The target is a YbaB/EbfC family DNA-binding protein from Actinomadura.

Target sequence: MPAPPELQELHAELSRARLTAVKANGLVTAEIDGNGRLLDLSIDTTRLDAARLRLIEAGIVEAVNEAEDRSAALESRLYARAFGAQEPGPPSGERS

Starting minibinder sequence: NKLFIRFGLSEEEFKEQVKNLLEEYKDEPEKGRIIMGYAGKYLEAQFGYTEEEAKKFFKENAPNEELLKSADQFLELADELKIKPN

In silico complex, binder last:
């Protein structure tokens, strides 16, 4: 099913977005796009040992999870901008 | 001192990257384990490889015997990792 042009533009804008997650006390850096896709993984392998490998494993899982969370948040924000709806979020309401 | 893996490539491009990484780090088997573990999961998730097919690819492209020994075990290391396909 073809998406409406407004959704196609939304997804194109999400695909151009670049978000960075740093995990494992700085040992893992992930670059993600606004659609939640992992684009790059950079791992500090200085003095790699079993303990650091376990941190790196956990950090990669955390980076993927953060990518999904941030892409959803970005999509909400762009959707609200494009369609005039307020972003779902805390019911703060203040503008200043 | 940084290991870099790019995702979102074509199958051929990704496999070429992996071959180049394994050669670059041929004397550092712990980095080879990381490469094979996470690349193997990506091959499975994105390109539909079985675990056996991914191991075969690593064994065919490992530059030395120490990395060949590692190829059988690194997919276990990454078993809990879920890579979202593109």
């Amino acid at each position: 099913m073809p998406a409406p042009p407004e959704l196609q533009e939304l997804h194109a804008e999400l695909s151009r977005a670049r978000l960075t997650a740093v995990k494992a006390n700085g040992l893992v850096t992930a670059e993600i796009d606004g659609n939640g896709r992992l684009l790059d993984l950079s791992i500090d392998t200085t003095r790699l040992d079993a303990a650091r490998l376990r941190l790196i494993e956990a950090g990669i899982v955390e980076a993927v999870n953060e990518a999904e969370d941030r892409s959803a948040a970005l999509e909400s924000r762009l959707y609200a901008r494009a369609f005039g709806a307020q972003e779902p979020g805390p019911p703060s309401g203040e503008r200043s | 001192n940084k290991l870099f893996i790019r995702f979102g490539l074509s199958e051929e491009e990704f496999k070429e990257q992996v071959k180049n990484l394994l050669e670059e780090y041929k004397d550092e088997p712990e980095k080879g384990r990381i490469i094979m573990g996470y690349a193997g999961k990506y091959l499975e998730a994105q390109f539909g490889y079985t675990e056996e097919e991914a191991k075969k690819f690593f064994k065919e492209n490992a530059p030395n015997e120490e990395l060949l020994k590692s190829a059988d075990q690194f997919l276990e290391l990454a078993d809990e990792l879920k890579i979202k396909p593109n």

All structures and outcomes here are computed rather than measured, with each effect judged from a predicted model of the interface.

## Round 1: L3Y

Here L3Y lowers predicted binding. Leu3, in the binder's first strand, makes a backbone hydrogen bond with target Ile43 and rests against that residue. With tyrosine, the binder can no longer be placed reliably on the target. The larger ring may be hard to fit where the binder and target strands pair. The starting design stays.

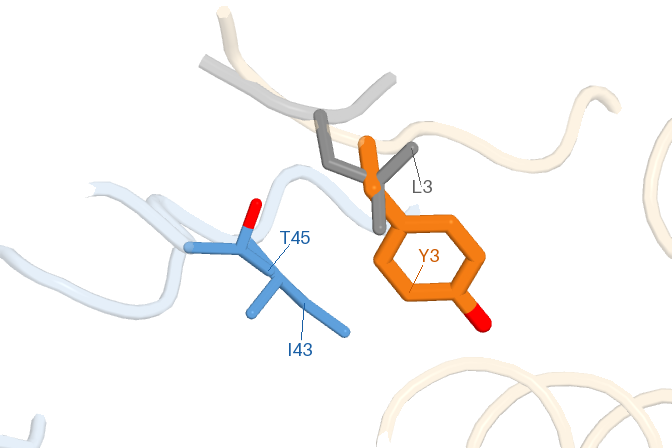
L3Y beside target Ile43 and Thr45, with the old side chain in gray, the new one in orange and target residues in blue. These views use one predicted model apiece and draw its polar contacts as dashes; a bond that most other predictions lack is treated as absent in the text.

## Round 2: K2H and I5T

With K2H and I5T assessed together, the binder is predicted to fall far short of the starting design. Binder Lys2 only grazes target Ser42, Ile43 and Asp44, while Ile5 pairs its backbone with target Leu41. The variant has no dependable binding position. A polar threonine may suit this strand less well than isoleucine, but the two effects cannot be separated. Neither substitution is kept.

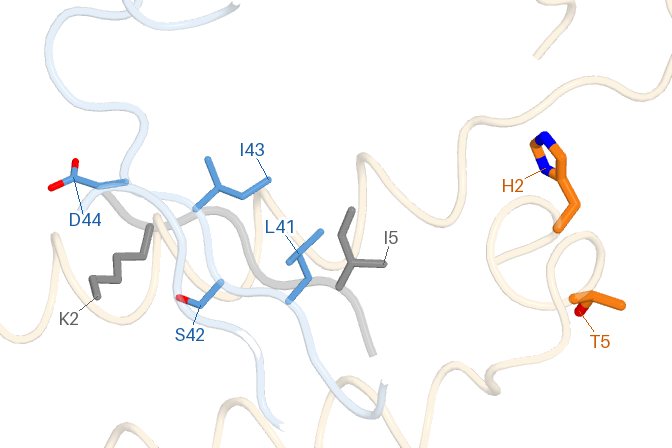
K2H and I5T, laid onto the earlier design's pose, beside target Leu41 through Asp44.

## Round 3: K84R

Under K84R, predicted affinity for the target goes up. Lys84, in the binder's C-terminal loop, makes only glancing contact with target Asn35, Gly36 and Glu68. Arginine forms salt bridges with target Glu68 and Glu75, hydrogen bonds to Ser71 and lies against Gly36, while its backbone also bonds to Glu68. Its broad guanidinium group can serve several partners at once, which probably suits this acidic helix face.

Elsewhere, binder Arg33 gains a salt bridge with target Glu57, and contacts from the binder's second helix shift from target Leu48 to Leu53. K84R is carried forward.

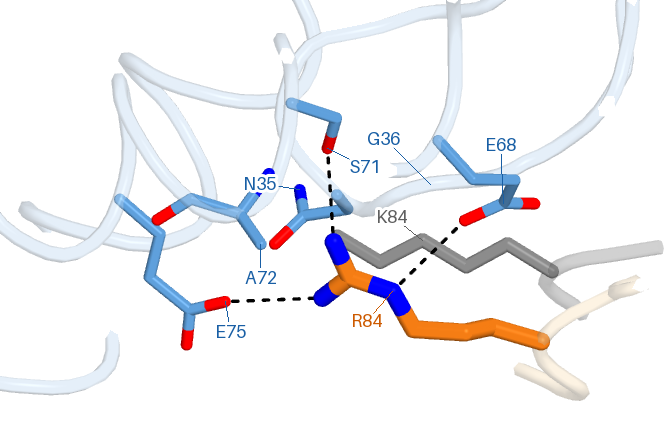
K84R, with the old binder laid onto the new pose, near target Gly36, Glu68, Ser71 and Glu75.

## Round 4: E80K

E80K is expected to leave the binder holding the target less tightly. Glu80, in the binder's fourth helix, hydrogen bonds through its backbone to target Asn65. Lysine loses that bond and merely brushes target Val61, and binder Arg33 loses contact with target Leu53. Since lysine has the same backbone atoms, the charge reversal may act by shifting the helix. Glu80 stays.

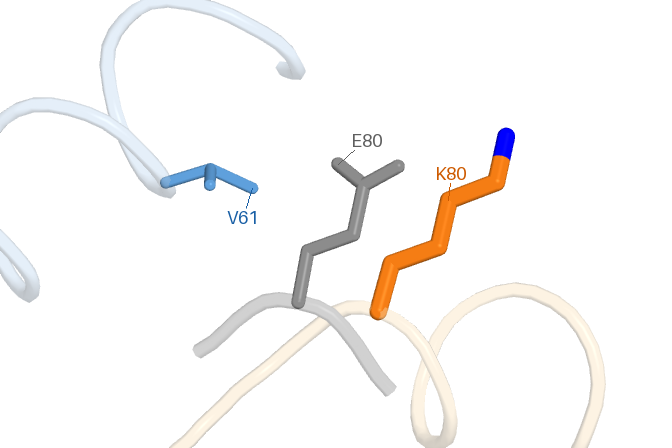
E80K beside target Val61.

## Round 5: F7Y and K82E

The variant with F7Y and K82E is modelled as a far worse binder than the best design so far. Binder Phe7 lies across target Leu38 through Leu41 and shares a backbone hydrogen bond with Leu39. Binder Lys82 contacts target Asn65 and forms a salt bridge with Asp69.

The variant gives no trustworthy pose. A hydroxyl among leucines and a negative charge near an aspartate could both be costly, though this round alone cannot divide the blame. Both substitutions are dropped.

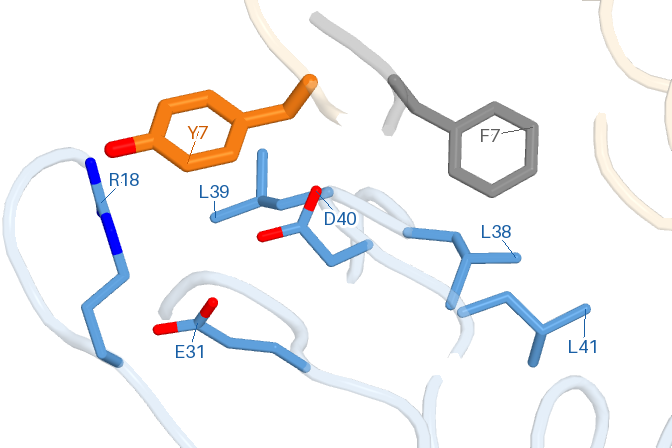
F7Y with target Arg18, Glu31 and Leu38 through Leu41.

## Round 6: R6N

R6N weakens predicted binding. At this position in the binder's first strand, arginine and asparagine alike only skim target Leu39 and Asp40. The variant even adds contacts, between binder Glu30 and target Leu48 and between binder Arg84 and the backbone of target Asn35. The contacts do not explain the decline, and Arg6 is retained.

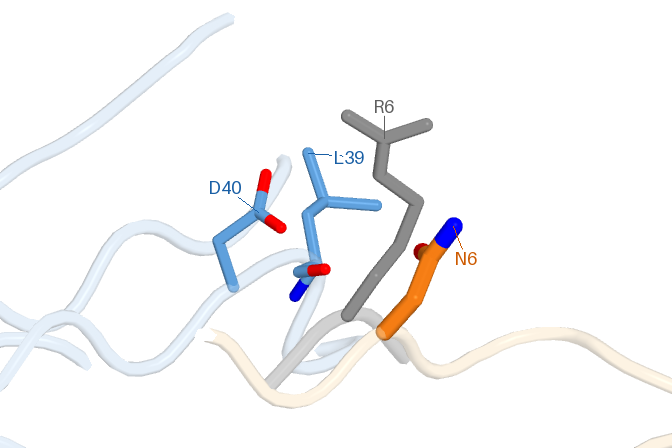
R6N beside target Leu39 and Asp40.

## Round 7: L81V

Here L81V keeps predicted binding about steady. Binder Leu81 sits in the C-terminal loop against Val61 and Val64 of a target helix, and valine reaches both as well. A smaller hydrophobic side chain seems sufficient for this patch. The salt bridge from binder Lys82 to target Asp69 disappears at no evident cost. With no gain, Leu81 stays.

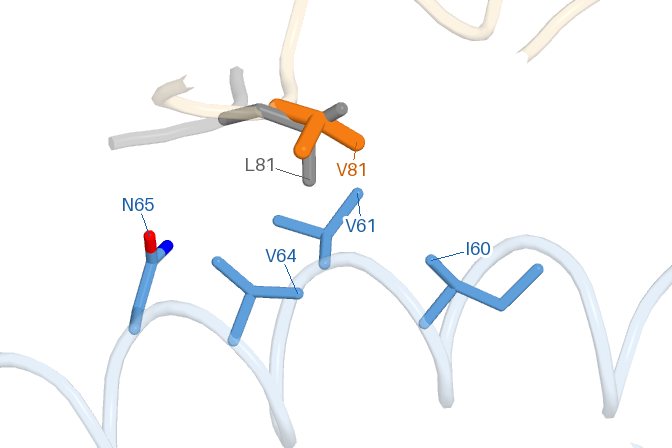
L81V near target Ile60, Val61, Val64 and Asn65.

## Round 8: N1M

When N1M is assessed, the binder is predicted to underperform the best design so far by a wide margin. Binder Asn1 uses its backbone to hydrogen bond with target Thr45 and Thr46. With methionine, the arrangement of the complex becomes uncertain. A polar side chain may be better suited to this chain end beside the threonines, although there are no reliable new contacts to confirm it. Asn1 stays.

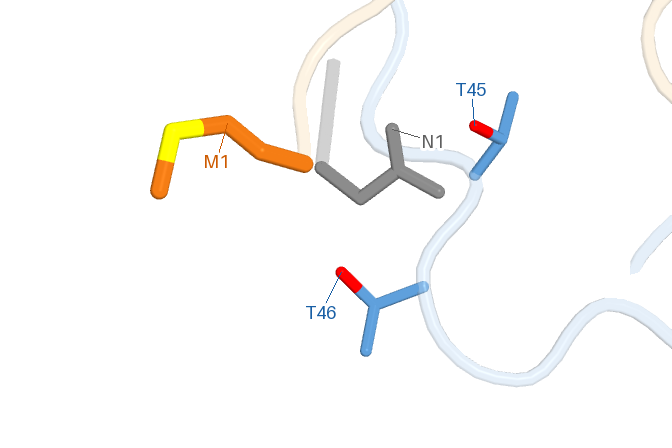
N1M beside target Thr45 and Thr46.

## Round 9: L3P

Under L3P, computed affinity drops sharply. Binder Leu3 pairs its backbone with target Ile43, whereas the proline variant finds no convincing placement. Proline lacks an amide hydrogen and restricts the backbone's shape, so it probably disrupts the pairing between the strands. The substitution is discarded.

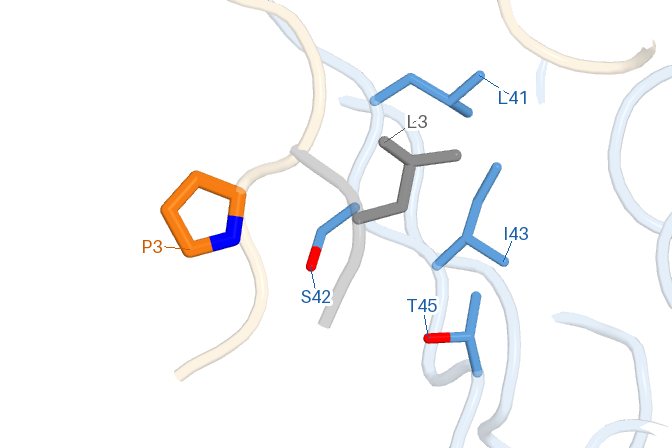
L3P, laid onto the earlier design's pose, near target Leu41, Ser42, Ile43 and Thr45.

## Round 10: F7Y

F7Y on its own is expected to loosen the binder's hold on the target. Tyrosine keeps the backbone bond to target Leu39 and the packing against Leu38, Leu39 and Asp40, but loses Leu41, perhaps because the ring shifts to accommodate its hydroxyl. Binder Asn86 also loses its packing against target Arg37.

Phe7 stays. The decline is smaller than in round 5, which starts from the same design, so K82E appears to add harm of its own there.

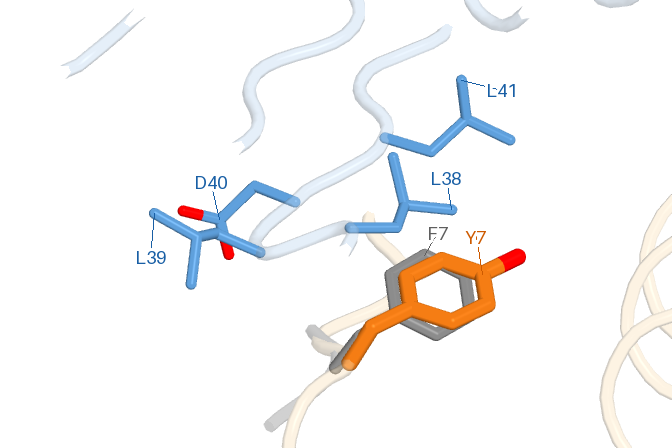
F7Y beside target Leu38, Leu39, Asp40 and Leu41.

## Round 11: F7M

Against this target, the F7M variant is a worse predicted binder than the best design so far. Methionine touches the same target residues as phenylalanine, Leu38 through Leu41, and keeps the backbone bond to Leu39, so the contacts alone offer no explanation. Taken with F7Y, the result suggests a preference for a rigid, wholly nonpolar ring. Phe7 is retained.

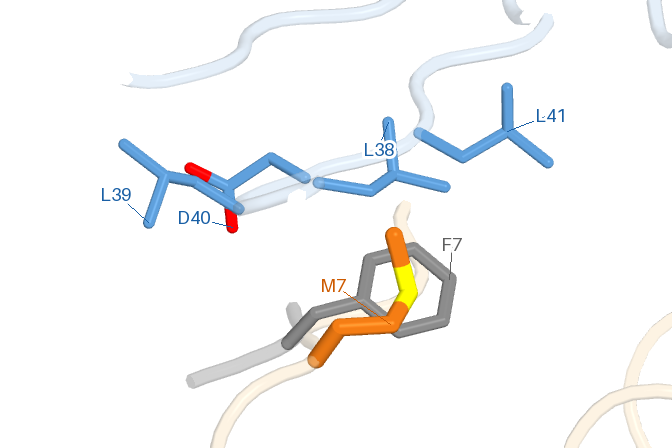
F7M beside target Leu38 through Leu41.

## Round 12: N86E

N86E weakens modelled binding. Asn86, the binder's last residue, lies against target Arg37 and hydrogen bonds to it. Glutamate replaces that bond with a salt bridge, but binder Arg84 loses contact with target Gly36, as does binder Arg33 with target Leu53. A charge pair at a chain end may be worth too little to offset such losses. Asn86 stays.

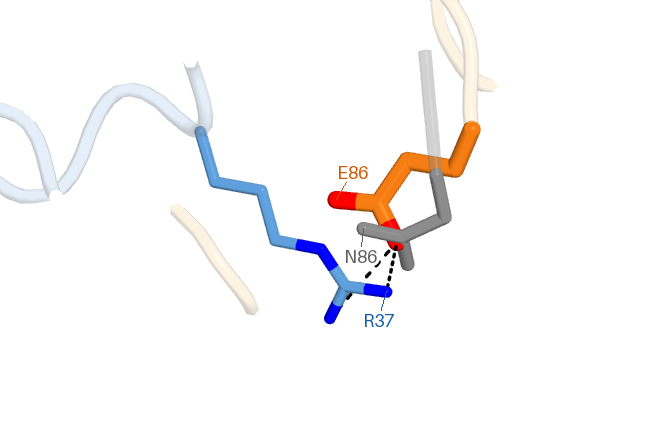
N86E beside target Arg37.

## Round 13: F4I and K31L

Here F4I and K31L together raise predicted binding greatly. In the binder's first strand, Phe4 touches target Asp40 and Ser42, while isoleucine keeps only Ser42. In its second helix, Lys31 hydrogen bonds to target Thr45 and lies against Thr45 and Leu48. Leucine gives up the bond, keeps the packing and also reaches target Leu53. Binder Tyr25 gains contact with target Thr45, although binder Leu3, Ile5 and Arg33 lose some packing.

A nonpolar side chain among the target's leucines is a plausible source of the gain, but neither substitution is tested alone. Both are carried forward with K84R.

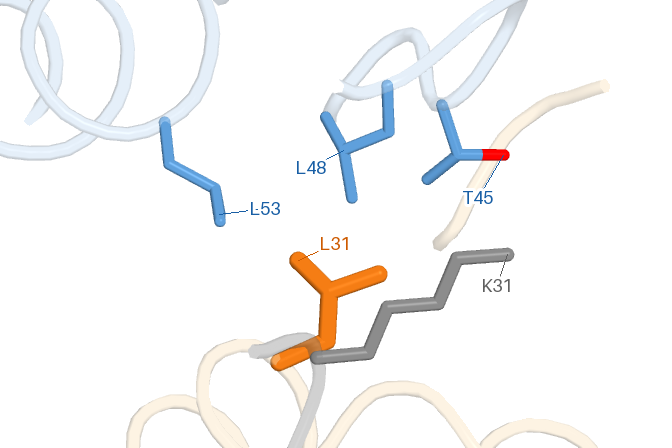
K31L near target Thr45, Leu48 and Leu53.

## Round 14: R6N

With R6N assessed on this new background, the binder is predicted to perform much like the best design so far. Either side chain again makes only marginal contact with target Leu39 and Asp40. The same substitution is harmful in round 6, so its effect seems to depend on the rest of the binder. It is not adopted.

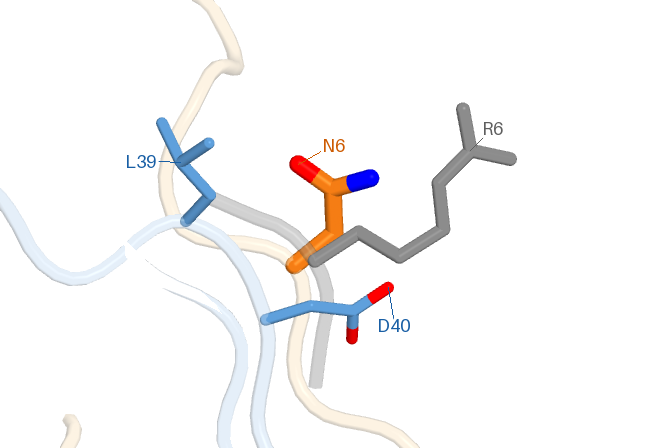
R6N next to target Leu39 and Asp40.

## Round 15: L3V

Under L3V, predicted affinity holds roughly steady. Valine preserves the backbone bond to target Ile43 and adds contact with Thr45. Among other small shifts, binder Ile5 regains packing against target Leu41 while binder Ile4 loses target Ser42. Valine is compact and favors strands, which may be why it is tolerated where tyrosine and proline, on earlier backgrounds, are not. Leu3 stays.

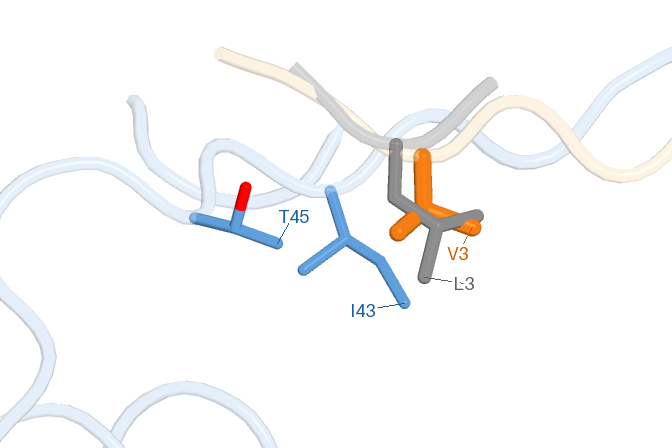
L3V beside target Ile43 and Thr45.

## Round 16: N1Q

N1Q is expected to leave the binder holding the target about as tightly. Glutamine keeps the backbone hydrogen bonds to target Thr45, though it loses asparagine's packing against that residue. Set beside N1M, this fits a preference for a polar amide at the binder's N-terminus, with the caution that the backgrounds differ. Asn1 is retained.

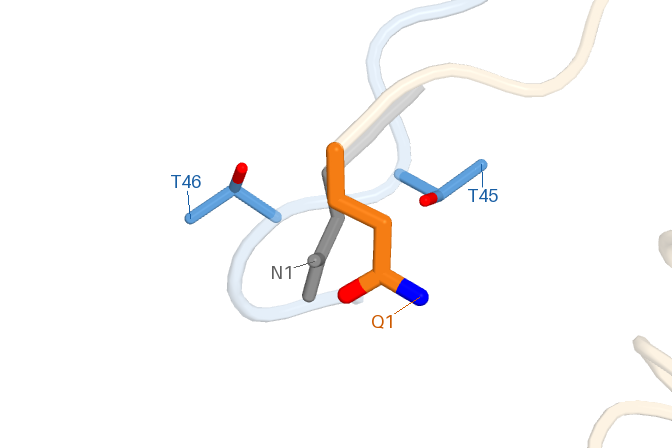
N1Q beside target Thr45 and Thr46.

## Round 17: L3K and K82F

The variant with L3K and K82F is computed to be a worse binder than the best design so far. Binder Lys3 keeps the backbone bond to target Ile43. Binder Lys82 now only grazes target Val61 and Asn65, and phenylalanine does no more at Val64 and Asn65.

Packing elsewhere changes in both directions: binder Lys2 gains target Asp44, for example, while binder Leu31 loses target Thr45. These mixed changes point to no single cause, and neither substitution is kept.

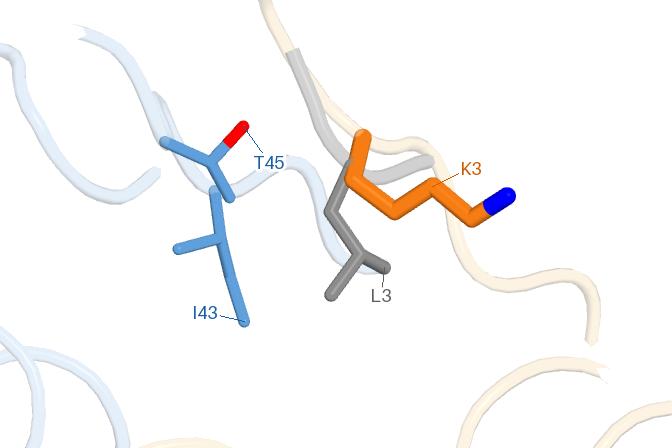
L3K beside target Ile43 and Thr45.

## Round 18: Y38V

Y38V improves predicted binding. Tyr38, in the binder's second helix, touches target Leu38, Leu41 and Ile60, whereas valine touches only Leu41. Other binder residues gain packing, however: Leu3 with target Ile43, Glu80 with target Val61 and Leu81 with target Val64. Binder Tyr25 loses its contact with target Thr45.

Removing the bulky ring may let the surrounding surfaces settle together, so that a side chain touching less gives a better overall fit. Y38V is carried forward.

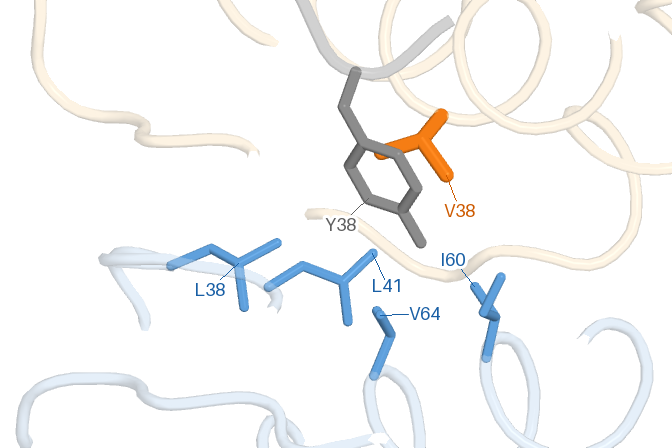
Y38V near target Leu38, Leu41, Ile60 and Val64.

## Round 19: E30D and R84K

Here E30D and R84K together lower predicted binding. At binder position 30, aspartate keeps glutamate's contact with target Leu53. At position 84, lysine retains the backbone bond to target Glu68 and adds a bond to the backbone of Asn35, but loses the salt bridges with Glu68 and Glu75 and the bond to Ser71. Round 3 makes the loss of arginine the likelier cause, although E30D may contribute. Neither is kept.

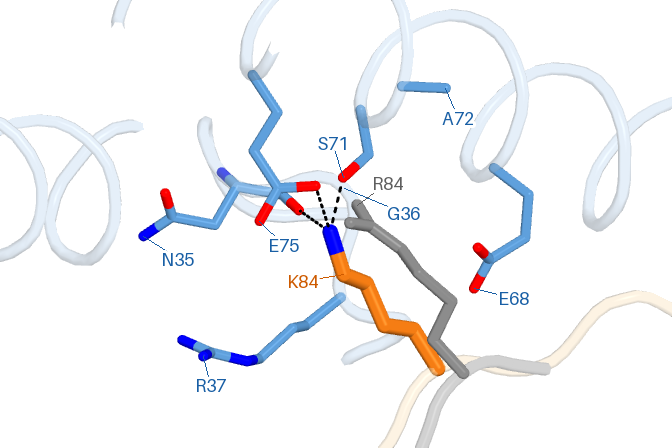
R84K near target Asn35, Glu68, Ser71 and Glu75.

## What this target wants from a binder

The best design overall comes from round 18. It carries F4I, K31L, Y38V and K84R, and is predicted to bind far better than the start, with a confidently modelled interface.

Final sequence: NKLIIRFGLSEEEFKEQVKNLLEEYKDEPELGRIIMGVAGKYLEAQFGYTEEEAKKFFKENAPNEELLKSADQFLELADELKIRPN

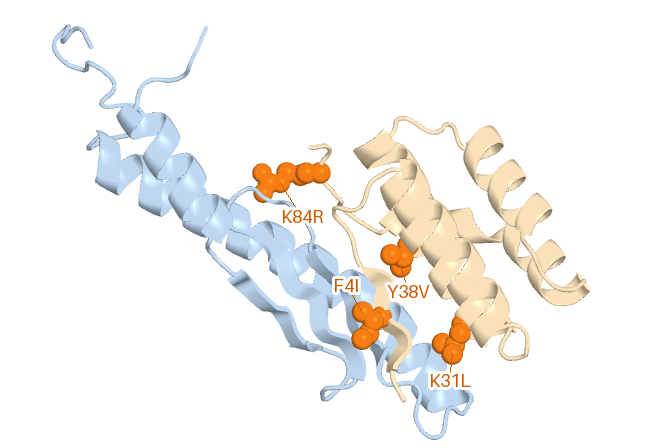
The whole final complex, with the target in pale blue, the binder in pale orange and side chains that differ from the start as orange spheres.

The predictions favor a binder whose N-terminal segment pairs with the target's strand, using the backbones of positions 1, 3, 5 and 7 to meet target Thr45, Ile43, Leu41 and Leu39. Position 1 does well with a polar amide, position 3 with leucine or valine, and position 7 with phenylalanine. Isoleucine is the safer choice at position 5.

In the binder's second helix, they favor aliphatic side chains: valine at 38 against target Leu41, and leucine at 31 by target Thr45 and Leu48, the latter tested only together with isoleucine at 4. In the C-terminal loop, leucine or valine at 81 covers target Val61 and Val64, and arginine at 84 engages target Glu68, Ser71 and Glu75.

They argue against methionine at binder position 1, proline or tyrosine at 3, tyrosine or methionine at 7, lysine at 80, and glutamate at 86 or, probably, 82. They also favor judging a substitution by the whole interface, since a new salt bridge can accompany weaker predicted binding and a smaller side chain can strengthen it.